Interviewer: The target is maleylacetoacetate isomerase from Alphaproteobacteria, and its site is a patch of helices and loops. The target sequence is: MKLYSYYRSGTSYRVRMALNYKGAEYENAPVNLKDGEQHGEAYRRLNPQGLLPALEMPGGVLTQSPAILEWIEETWPEPALLPEDPFLRAKVRAIAAIIGCDTHPIQNLRILLYLKNELGQPQETVQEWARHWIAKGFDAVEPMIAGTVGPFAFGDTPGMADIYLLPQIYNAHRFGVDMAAYPRIAGIESAAADVEAFAAAHPSRQPDAPDED

The starting design is a 64-residue minibinder: VKLTKEELQRRVREAIARVFGPENADALADRWGINAEEMTAEDLEFNLFLYDSGDGEDVDPFLR

Backbone model:
């Protein structure tokens, strides 16, 4: 399997964590501009949408991190990322959807570039936009998991909700969201540091991450 | 090391080419005023910060 990724990509980060947690072997194929047109054309043939990540297999290519994550869970049922109980599965997926449908897309790169460059908004307005919508997502998630057993969203082992939350927490730090307002969500980040599959997936641990600084 | 404005402009144009394709980069850079004389180093640095956000579904790192 080959994972086409970018180290800071939140959606690539989701897929790295899931594959690592399943013990799946994959080649990490960072997409860069060094070879220019050849890489661009090759990737566009695999993924006409041109977004990250894409998971290439002998049988074809999967795109869209929600679809890839569901395929990973079906392909490697153990260790499970979703509970067996259908109602609890729906609760886990509801949190995944808050992040994947309502939070990440509205403060993603294309939106922020549009605000800054097309609408001519000041830097502080663009940063406040990102903080605001990340915080709105976390405002919804925090009470949904406040009563669950931790340290993860739904117990003592990582799940699908944590896989969506952790990349959003990374971006929350970049835009200066106050995580003290979200103690359960912040606790997930602390717990994930002890999960080697997740720690290895962190943007700073990727081959395309900057070495200096 | 502090980059010159010209170097910042070059890096932003490269980032545009990475995300939106090299065939679109010149038009988008012009549209967004990246090459403009009045463009500030501060705005260019913030553009680079945004491209480093790496929120995957929007990142098109491919160039033609």
């Amino acid at each position: 399997m080959k994972l086409y990724s970018y180290y800071r990509s939140g959606t690539s980060y989701r897929v790295r964590m899931a594959l690592n947690y399943k013990g799946a072997e994959y080649e990490n194929a960072p997409v860069n501009l060094k070879d220019g047109e050849q890489h661009g054309e090759a990737y566009r043939r695999l993924n006409p949408q041109g977004l990250l990540p894409a998971l290439e297999m002998p049988g074809g290519v999967l795109t869209q991190s929600p679809a890839i994550l569901e395929w990973i869970e079906e392909t490697w049922p153990e260790p499970a990322l979703l509970p067996e109980d259908p109602f609890l599965r729906a609760k886990v997926r509801a949190i995944a959807a808050i992040i994947g449908c309502d939070t990440h897309p509205i403060q993603n790169l294309r939106i922020l570039l549009y605000l800054k460059n097309e609408l001519g908004q000041p830097q502080e307005t663009v940063q406040e936009w990102a903080r605001h919508w990340i915080a709105k997502g976390f405002d919804a998630v925090e009470p949904m998991i406040a009563g669950t057993v931790g340290p993860f969203a739904f117990g003592d082992t990582p799940g699908m909700a944590d896989i969506y939350l952790l990349p959003q927490i990374y971006n929350a730090h970049r835009f200066g969201v106050d995580m003290a307002a979200y103690p359960r969500i912040a606790g997930i980040e602390s717990a994930a540091a002890d999960v080697e599959a997740f720690a290895a997936a962190h943007p700073s641990r990727q081959p395309d991450a900057p070495d200096e600084d | 090391v502090k980059l010159t404005k010209e170097e910042l402009q070059r890096r932003v144009r490269e980032a545009i080419a990475r995300v939106f394709g090299p065939e679109n980069a010149d038009a988008l850079a012009d549209r967004w005023g990246i090459n403009a004389e009045e463009m500030t180093a501060e705005d260019l640095e913030f553009n680079l910060f945004l491209y480093d956000s790496g929120d995957g579904e929007d990142v098109d790192p491919f160039l033609r």

How does it sit on the target?

Designer: Its three helices meet the target mainly around Leu113, Lys116 and Glu118, while its tail loop reaches toward target His104, Arg110 and Arg44. All structures and outcomes here are computed, not measured, so real binding may differ.

Interviewer: What does the first step, Ser53His in the binder's third helix, do?

Designer: It scores about level with the start and is dropped. Serine's hydrogen bond to target Arg174 gives way to histidine packing against Arg174 and Phe175. The pose shifts, and the gains and losses seem to cancel.

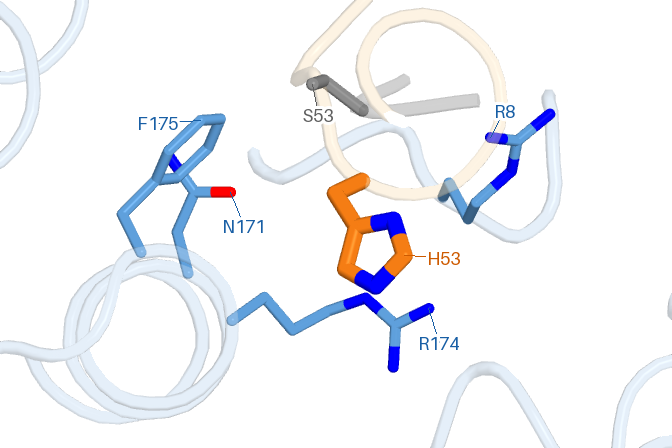
Ser53His, with the old side chain gray, the new one orange, and target Arg8, Asn171, Arg174 and Phe175 blue. Throughout, dashed lines are the polar contacts of just the one model drawn; the discussion ignores those that don't recur across predictions.

Interviewer: And Gly56Ile/Glu57Asp, in the tail loop?

Designer: That scores above the start and becomes the current lead. Both old residues only graze the target. In a shifted pose, Ile56 rests against target Tyr6 and Leu109 and bonds through its backbone to Arg8 and Ser9. Asp57 pairs backbones with target Leu52 and touches His104. The loop appears better seated, though neither mutation can be credited alone.

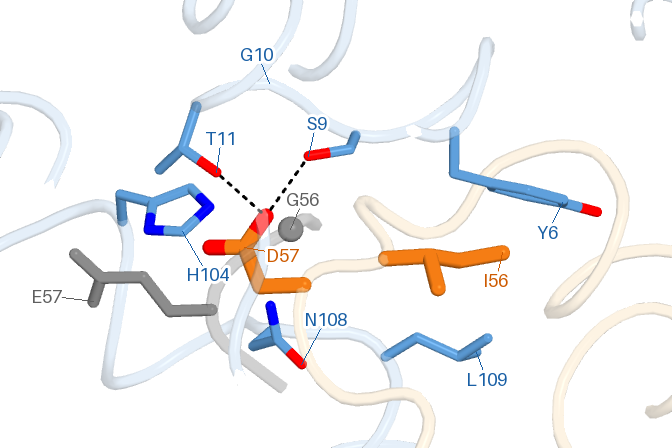
Gly56Ile/Glu57Asp near target Tyr6, Ser9, His104 and Leu109.

Interviewer: What about Phe49Trp/Asp52Glu/Ser53His, in the third helix?

Designer: The trio scores above the current lead and is kept. Trp49 covers target Gln127 and Phe175, as phenylalanine does. Glu52 loses the salt bridge to target Arg174, but it and His53 now make backbone hydrogen bonds there, while binder Tyr51 takes over their bonding to target Arg8. This rearrangement may explain the gain.

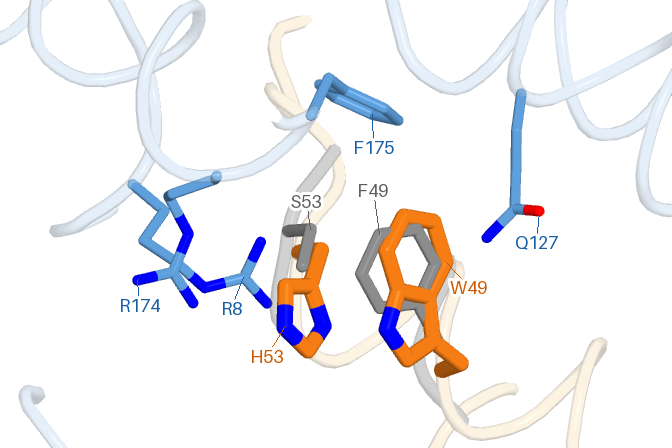
Phe49Trp and Ser53His with target Arg8, Gln127, Arg174 and Phe175.

Interviewer: How does Asp58Met fare in the loop?

Designer: It scores below the current lead. Either side chain lies against target Leu51 and Arg110, but methionine has no negative charge to complement the arginine, which may be the cost. Binder Ile56 also loses its backbone bond with target Arg8.

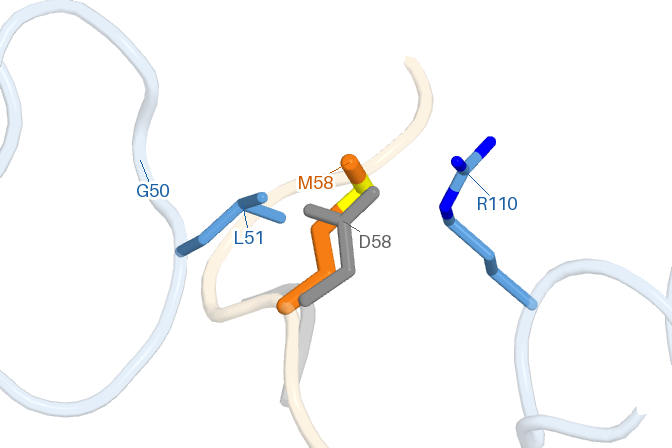
Asp58Met beside target Gly50, Leu51 and Arg110.

Interviewer: And Val19Gln/Trp32Lys, in the first and second helices?

Designer: This pair scores far below the current lead. Gln19 reaches target Tyr6, where valine makes little contact. Trp32, however, leans on target Asn117 and hydrogen bonds to Glu118, whereas lysine hardly reaches Asn117. The links from binder Phe20 to target Leu113 and binder Arg31 to target Glu118 also vanish, so the large ring may organize this patch.

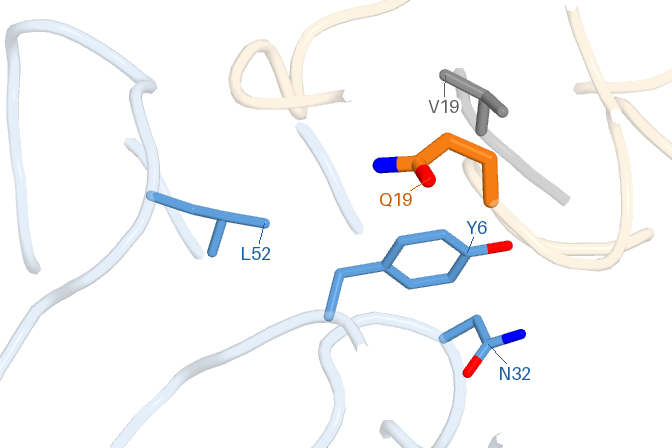
Val19Gln with target Tyr6, Asn32 and Leu52.

Interviewer: What comes of Pro22Glu/Trp32Gln/Tyr51Ser, across the second and third helices?

Designer: It scores far below the current lead, with no reliable placement from which to read new contacts. Pro22 is peripheral, but Trp32 engages target Asn117 and Glu118, and Tyr51 covers target Leu109 and Leu113. Replacing both rings with smaller polar groups plausibly removes too much packing.

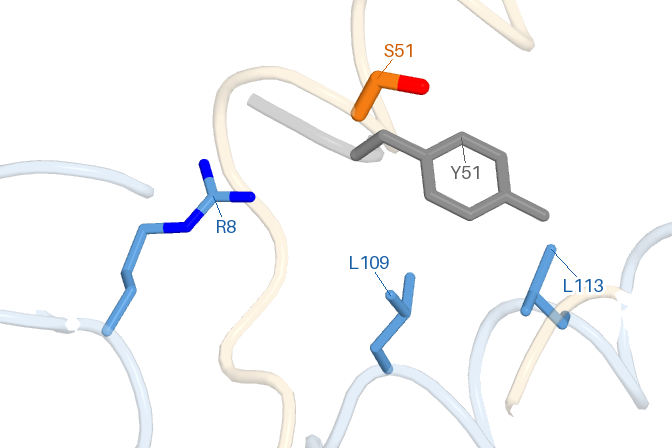
Tyr51Ser with target Arg8, Leu109 and Leu113.

Interviewer: And the loop mutations Gly21Ser/Phe62Glu?

Designer: Together they score below the current lead. Binder position 21 has little contact either way. Phe62 nestles against target Arg110, Leu113 and Tyr114, while glutamate merely brushes Arg44. That largely nonpolar surface probably suits a ring better than a charge.

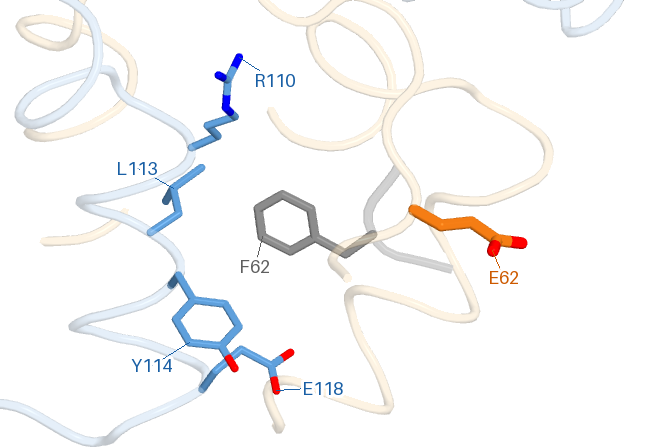
Phe62Glu with target Arg110, Leu113, Tyr114 and Glu118.

Interviewer: What does Ile56Tyr/Asp58Tyr do in the tail?

Designer: The result scores far below the current lead. Tyr56 retains isoleucine's contacts with target Tyr6 and Leu109, but its backbone bonds to Ser9 instead of Arg8. Tyr58 keeps target Leu51 and loses Arg110. Bulk and lost charge could both matter, though these modest contact changes don't fully explain the drop.

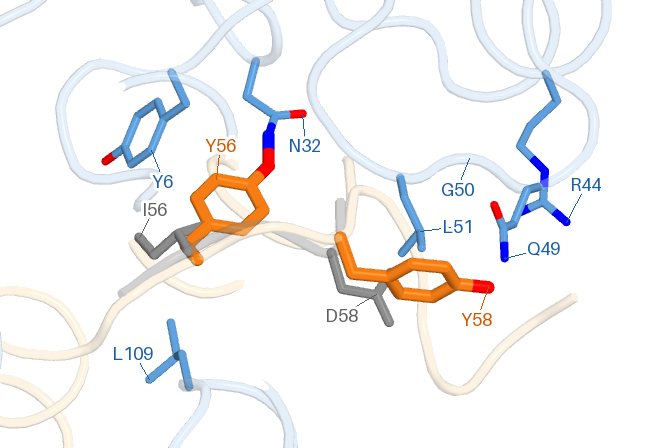
Ile56Tyr/Asp58Tyr near target Tyr6, Gly50, Leu51 and Leu109.

Interviewer: How about Tyr51Leu/Leu63Pro, in the third helix and tail?

Designer: This step scores above the current lead and replaces it. Binder Leu51 keeps the backbone bond to target Arg8 but gives up tyrosine's packing on Leu109 and Leu113. Binder Leu50 and Trp32, respectively, pick up those leucines. Position 63 makes no lasting contact before or after. Proline might stiffen the tail, but its effect can't be separated from the repacking.

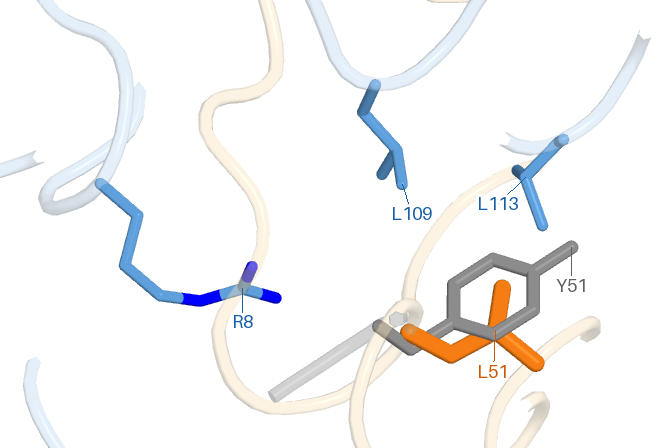
Tyr51Leu with target Arg8, Leu109 and Leu113.

Interviewer: And Phe46Glu/His53Phe, in the third helix?

Designer: They score below the current lead. Phe46 spans target Lys116, Gln123, Val126 and Gln127. Glutamate gains a salt bridge to Lys116 but leaves Val126 and Gln127. Phe53 lies on target Arg174, like histidine, and adds a backbone bond. The new polar contacts may not repay the lost ring at 46.

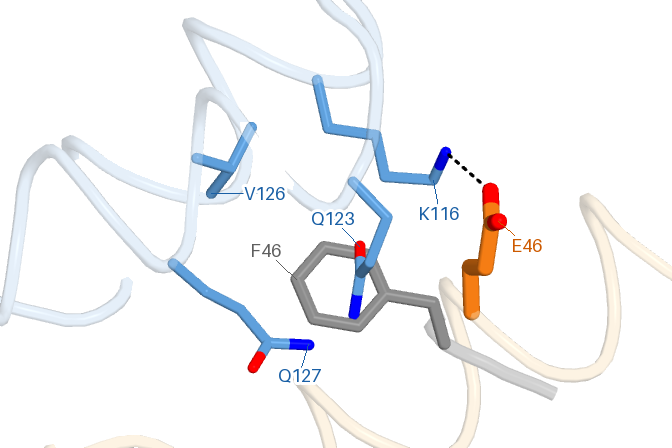
Phe46Glu with target Lys116, Gln123, Val126 and Gln127.

Interviewer: What happens with Glu23Asn/Pro61Gln?

Designer: The pair scores below the current lead. In the second helix, Asn23 bonds to the backbone of target Glu37, which glutamate only skims. In the tail, Gln61 abandons proline's contact with target Arg110, and binder Asp58 stops packing there too. A looser hold on that arginine is a likely cause.

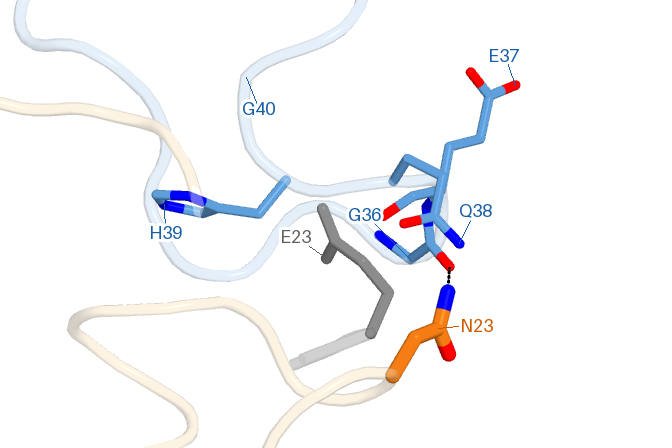
Glu23Asn near target Glu37, Gln38 and His39.

Interviewer: And Ile56Thr alone?

Designer: It scores about even with the current lead, so isoleucine stays. Threonine still meets target Tyr6 and Leu109, though the Arg8 contact and the backbone bond to Ser9 go. Both side chains branch close to the backbone, suggesting that a compact shape is enough here.

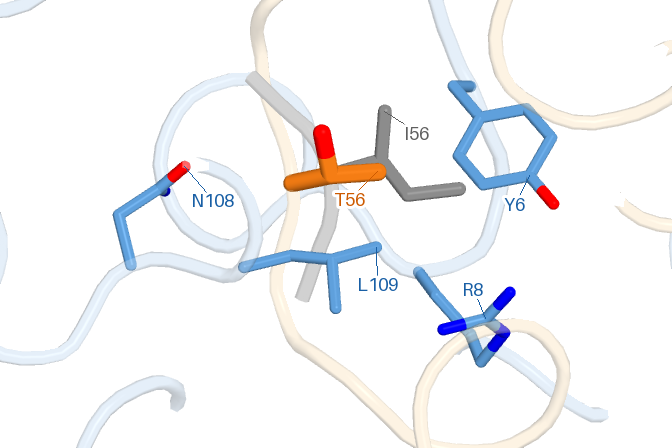
Ile56Thr with target Tyr6, Arg8, Asn108 and Leu109.

Interviewer: What about Leu51Val/Asp55Ala/Asp57Asn, where the third helix runs into the loop?

Designer: That scores far below the current lead. The backbone bonds at all three positions survive, and Val51 adds contact with target Leu113. But alanine cannot make Asp55's side-chain hydrogen bonds to target His104 and the Gly10 backbone. Asn57 bonds to target Asn108 while forfeiting aspartate's salt bridge to Arg110. Losing the Asp55 network is a plausible cause, though it isn't isolated.

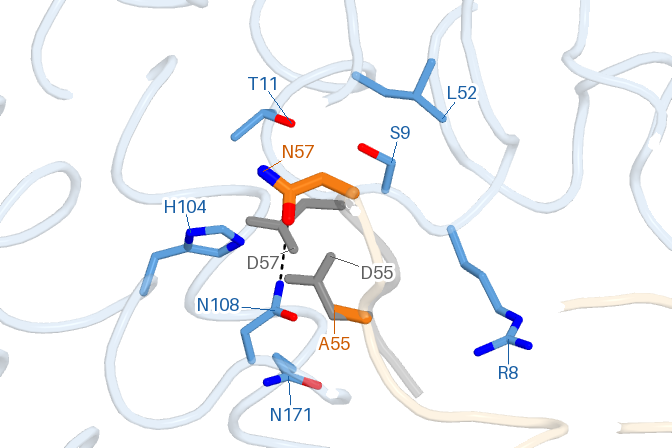
Asp55Ala and Asp57Asn near target Ser9, Leu52, His104 and Asn108.

Interviewer: What does Gly54Ala do at the start of the loop?

Designer: It scores much the same as the current lead and isn't kept. The backbone bond to target Arg8 persists. Alanine's methyl reaches target Leu109 as binder Leu50 lets go of it, apparently an even trade.

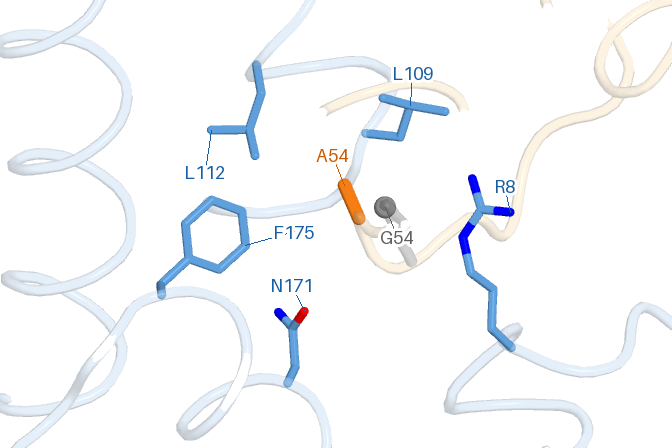
Gly54Ala near target Arg8, Leu109 and Leu112.

Interviewer: And Asp57Phe, further along?

Designer: Phenylalanine scores above the current lead and is carried forward. It preserves the backbone pairing with target Leu52 and the contacts with His104 and Asn108. The salt bridge to target Arg110 goes, but the ring packs against that arginine and against target Thr11 and Leu51. Filling this space seems worth more than the charge pair.

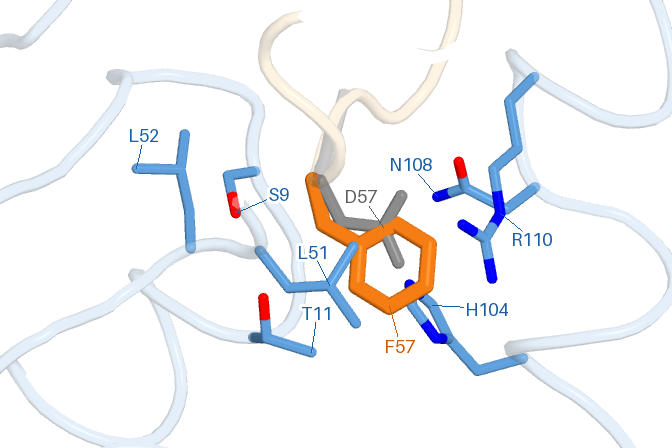
Asp57Phe among target Thr11, Leu51, His104, Asn108 and Arg110.

Interviewer: How does Phe46Tyr/Asp55Pro/Phe57Leu compare?

Designer: It scores far below the current lead. Tyr46 keeps the ring's contacts and adds a hydrogen bond to target Gln127. Pro55 finds new packing, including target Leu112 and Phe175, but loses aspartate's bonds to Gly10, His104 and Asn108. Leu57 bonds to target Ser9 and Thr11 while leaving Leu51, Leu52 and Arg110. The rearranged loop looks the likelier culprit.

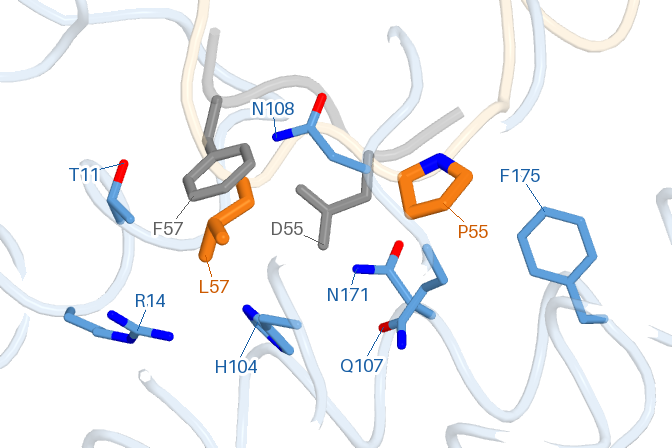
Asp55Pro and Phe57Leu, with the old binder laid onto the new pose, near target Thr11, His104, Asn108 and Phe175.

Interviewer: And Phe57Leu/Asp60Trp, both in the tail?

Designer: This also scores far below the current lead. Leu57 holds the backbone pairing with target Leu52 but lacks the ring's reach to Thr11 and Arg110. Trp60 rests on target Gly40 and Arg44 without aspartate's salt bridge to Arg44. Either loss could matter.

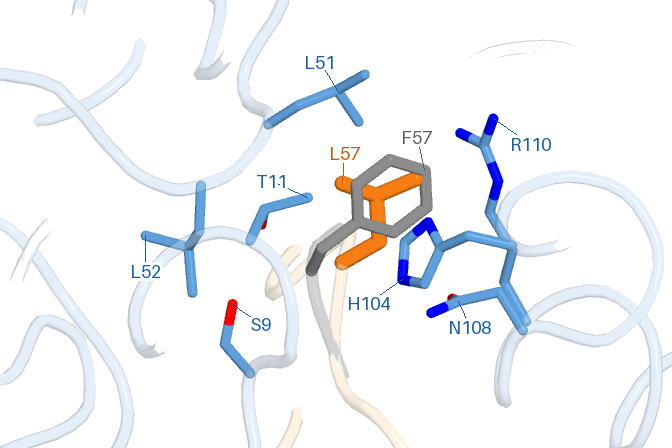
Phe57Leu among target Thr11, Leu51, Leu52, His104 and Arg110.

Interviewer: Which design is best overall?

Designer: The one carrying Phe49Trp/Tyr51Leu/Asp52Glu/Ser53His/Gly56Ile/Glu57Phe/Leu63Pro. It scores far above the start, with a confidently predicted interface. Its sequence is: VKLTKEELQRRVREAIARVFGPENADALADRWGINAEEMTAEDLEFNLWLLEHGDIFDVDPFPR

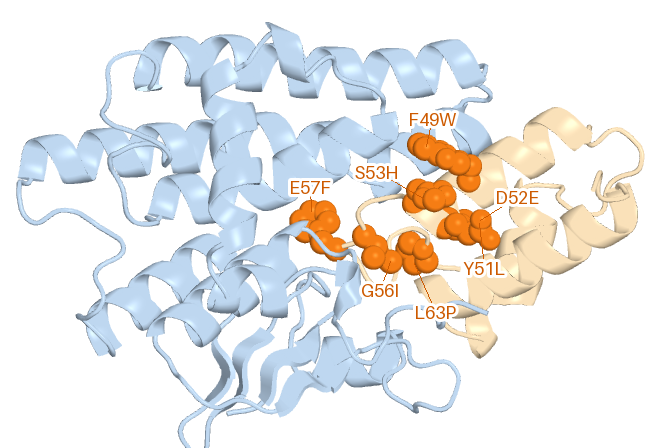
The whole final complex, with the target pale blue, the binder pale orange, and side chains that differ from the start as orange spheres.

Interviewer: So what does this target want from a binder?

Designer: The predictions favor a tail loop fastened by backbone hydrogen bonds and closely fitting side chains. Single mutations give the clearest evidence: phenylalanine over aspartate at binder position 57, aspartate over methionine at 58 beside target Arg110, and either isoleucine or threonine at 56 against target Tyr6 and Leu109.

Combined mutations suggest the rest, less certainly. In the loop, they favor Asp55 bonding to target Gly10 and His104, Asp60 pairing with target Arg44, Pro61 on target Arg110, and Phe62 over target Leu113 and Tyr114. On the helices, they favor aromatic anchors, with Trp32 by target Asn117 and Glu118, and Phe46 across target Lys116 and Val126. The changes to avoid, by these predictions, are trading those rings for polar or charged groups, removing the aspartates at 55, 58 and 60, and placing tyrosines at both 56 and 58.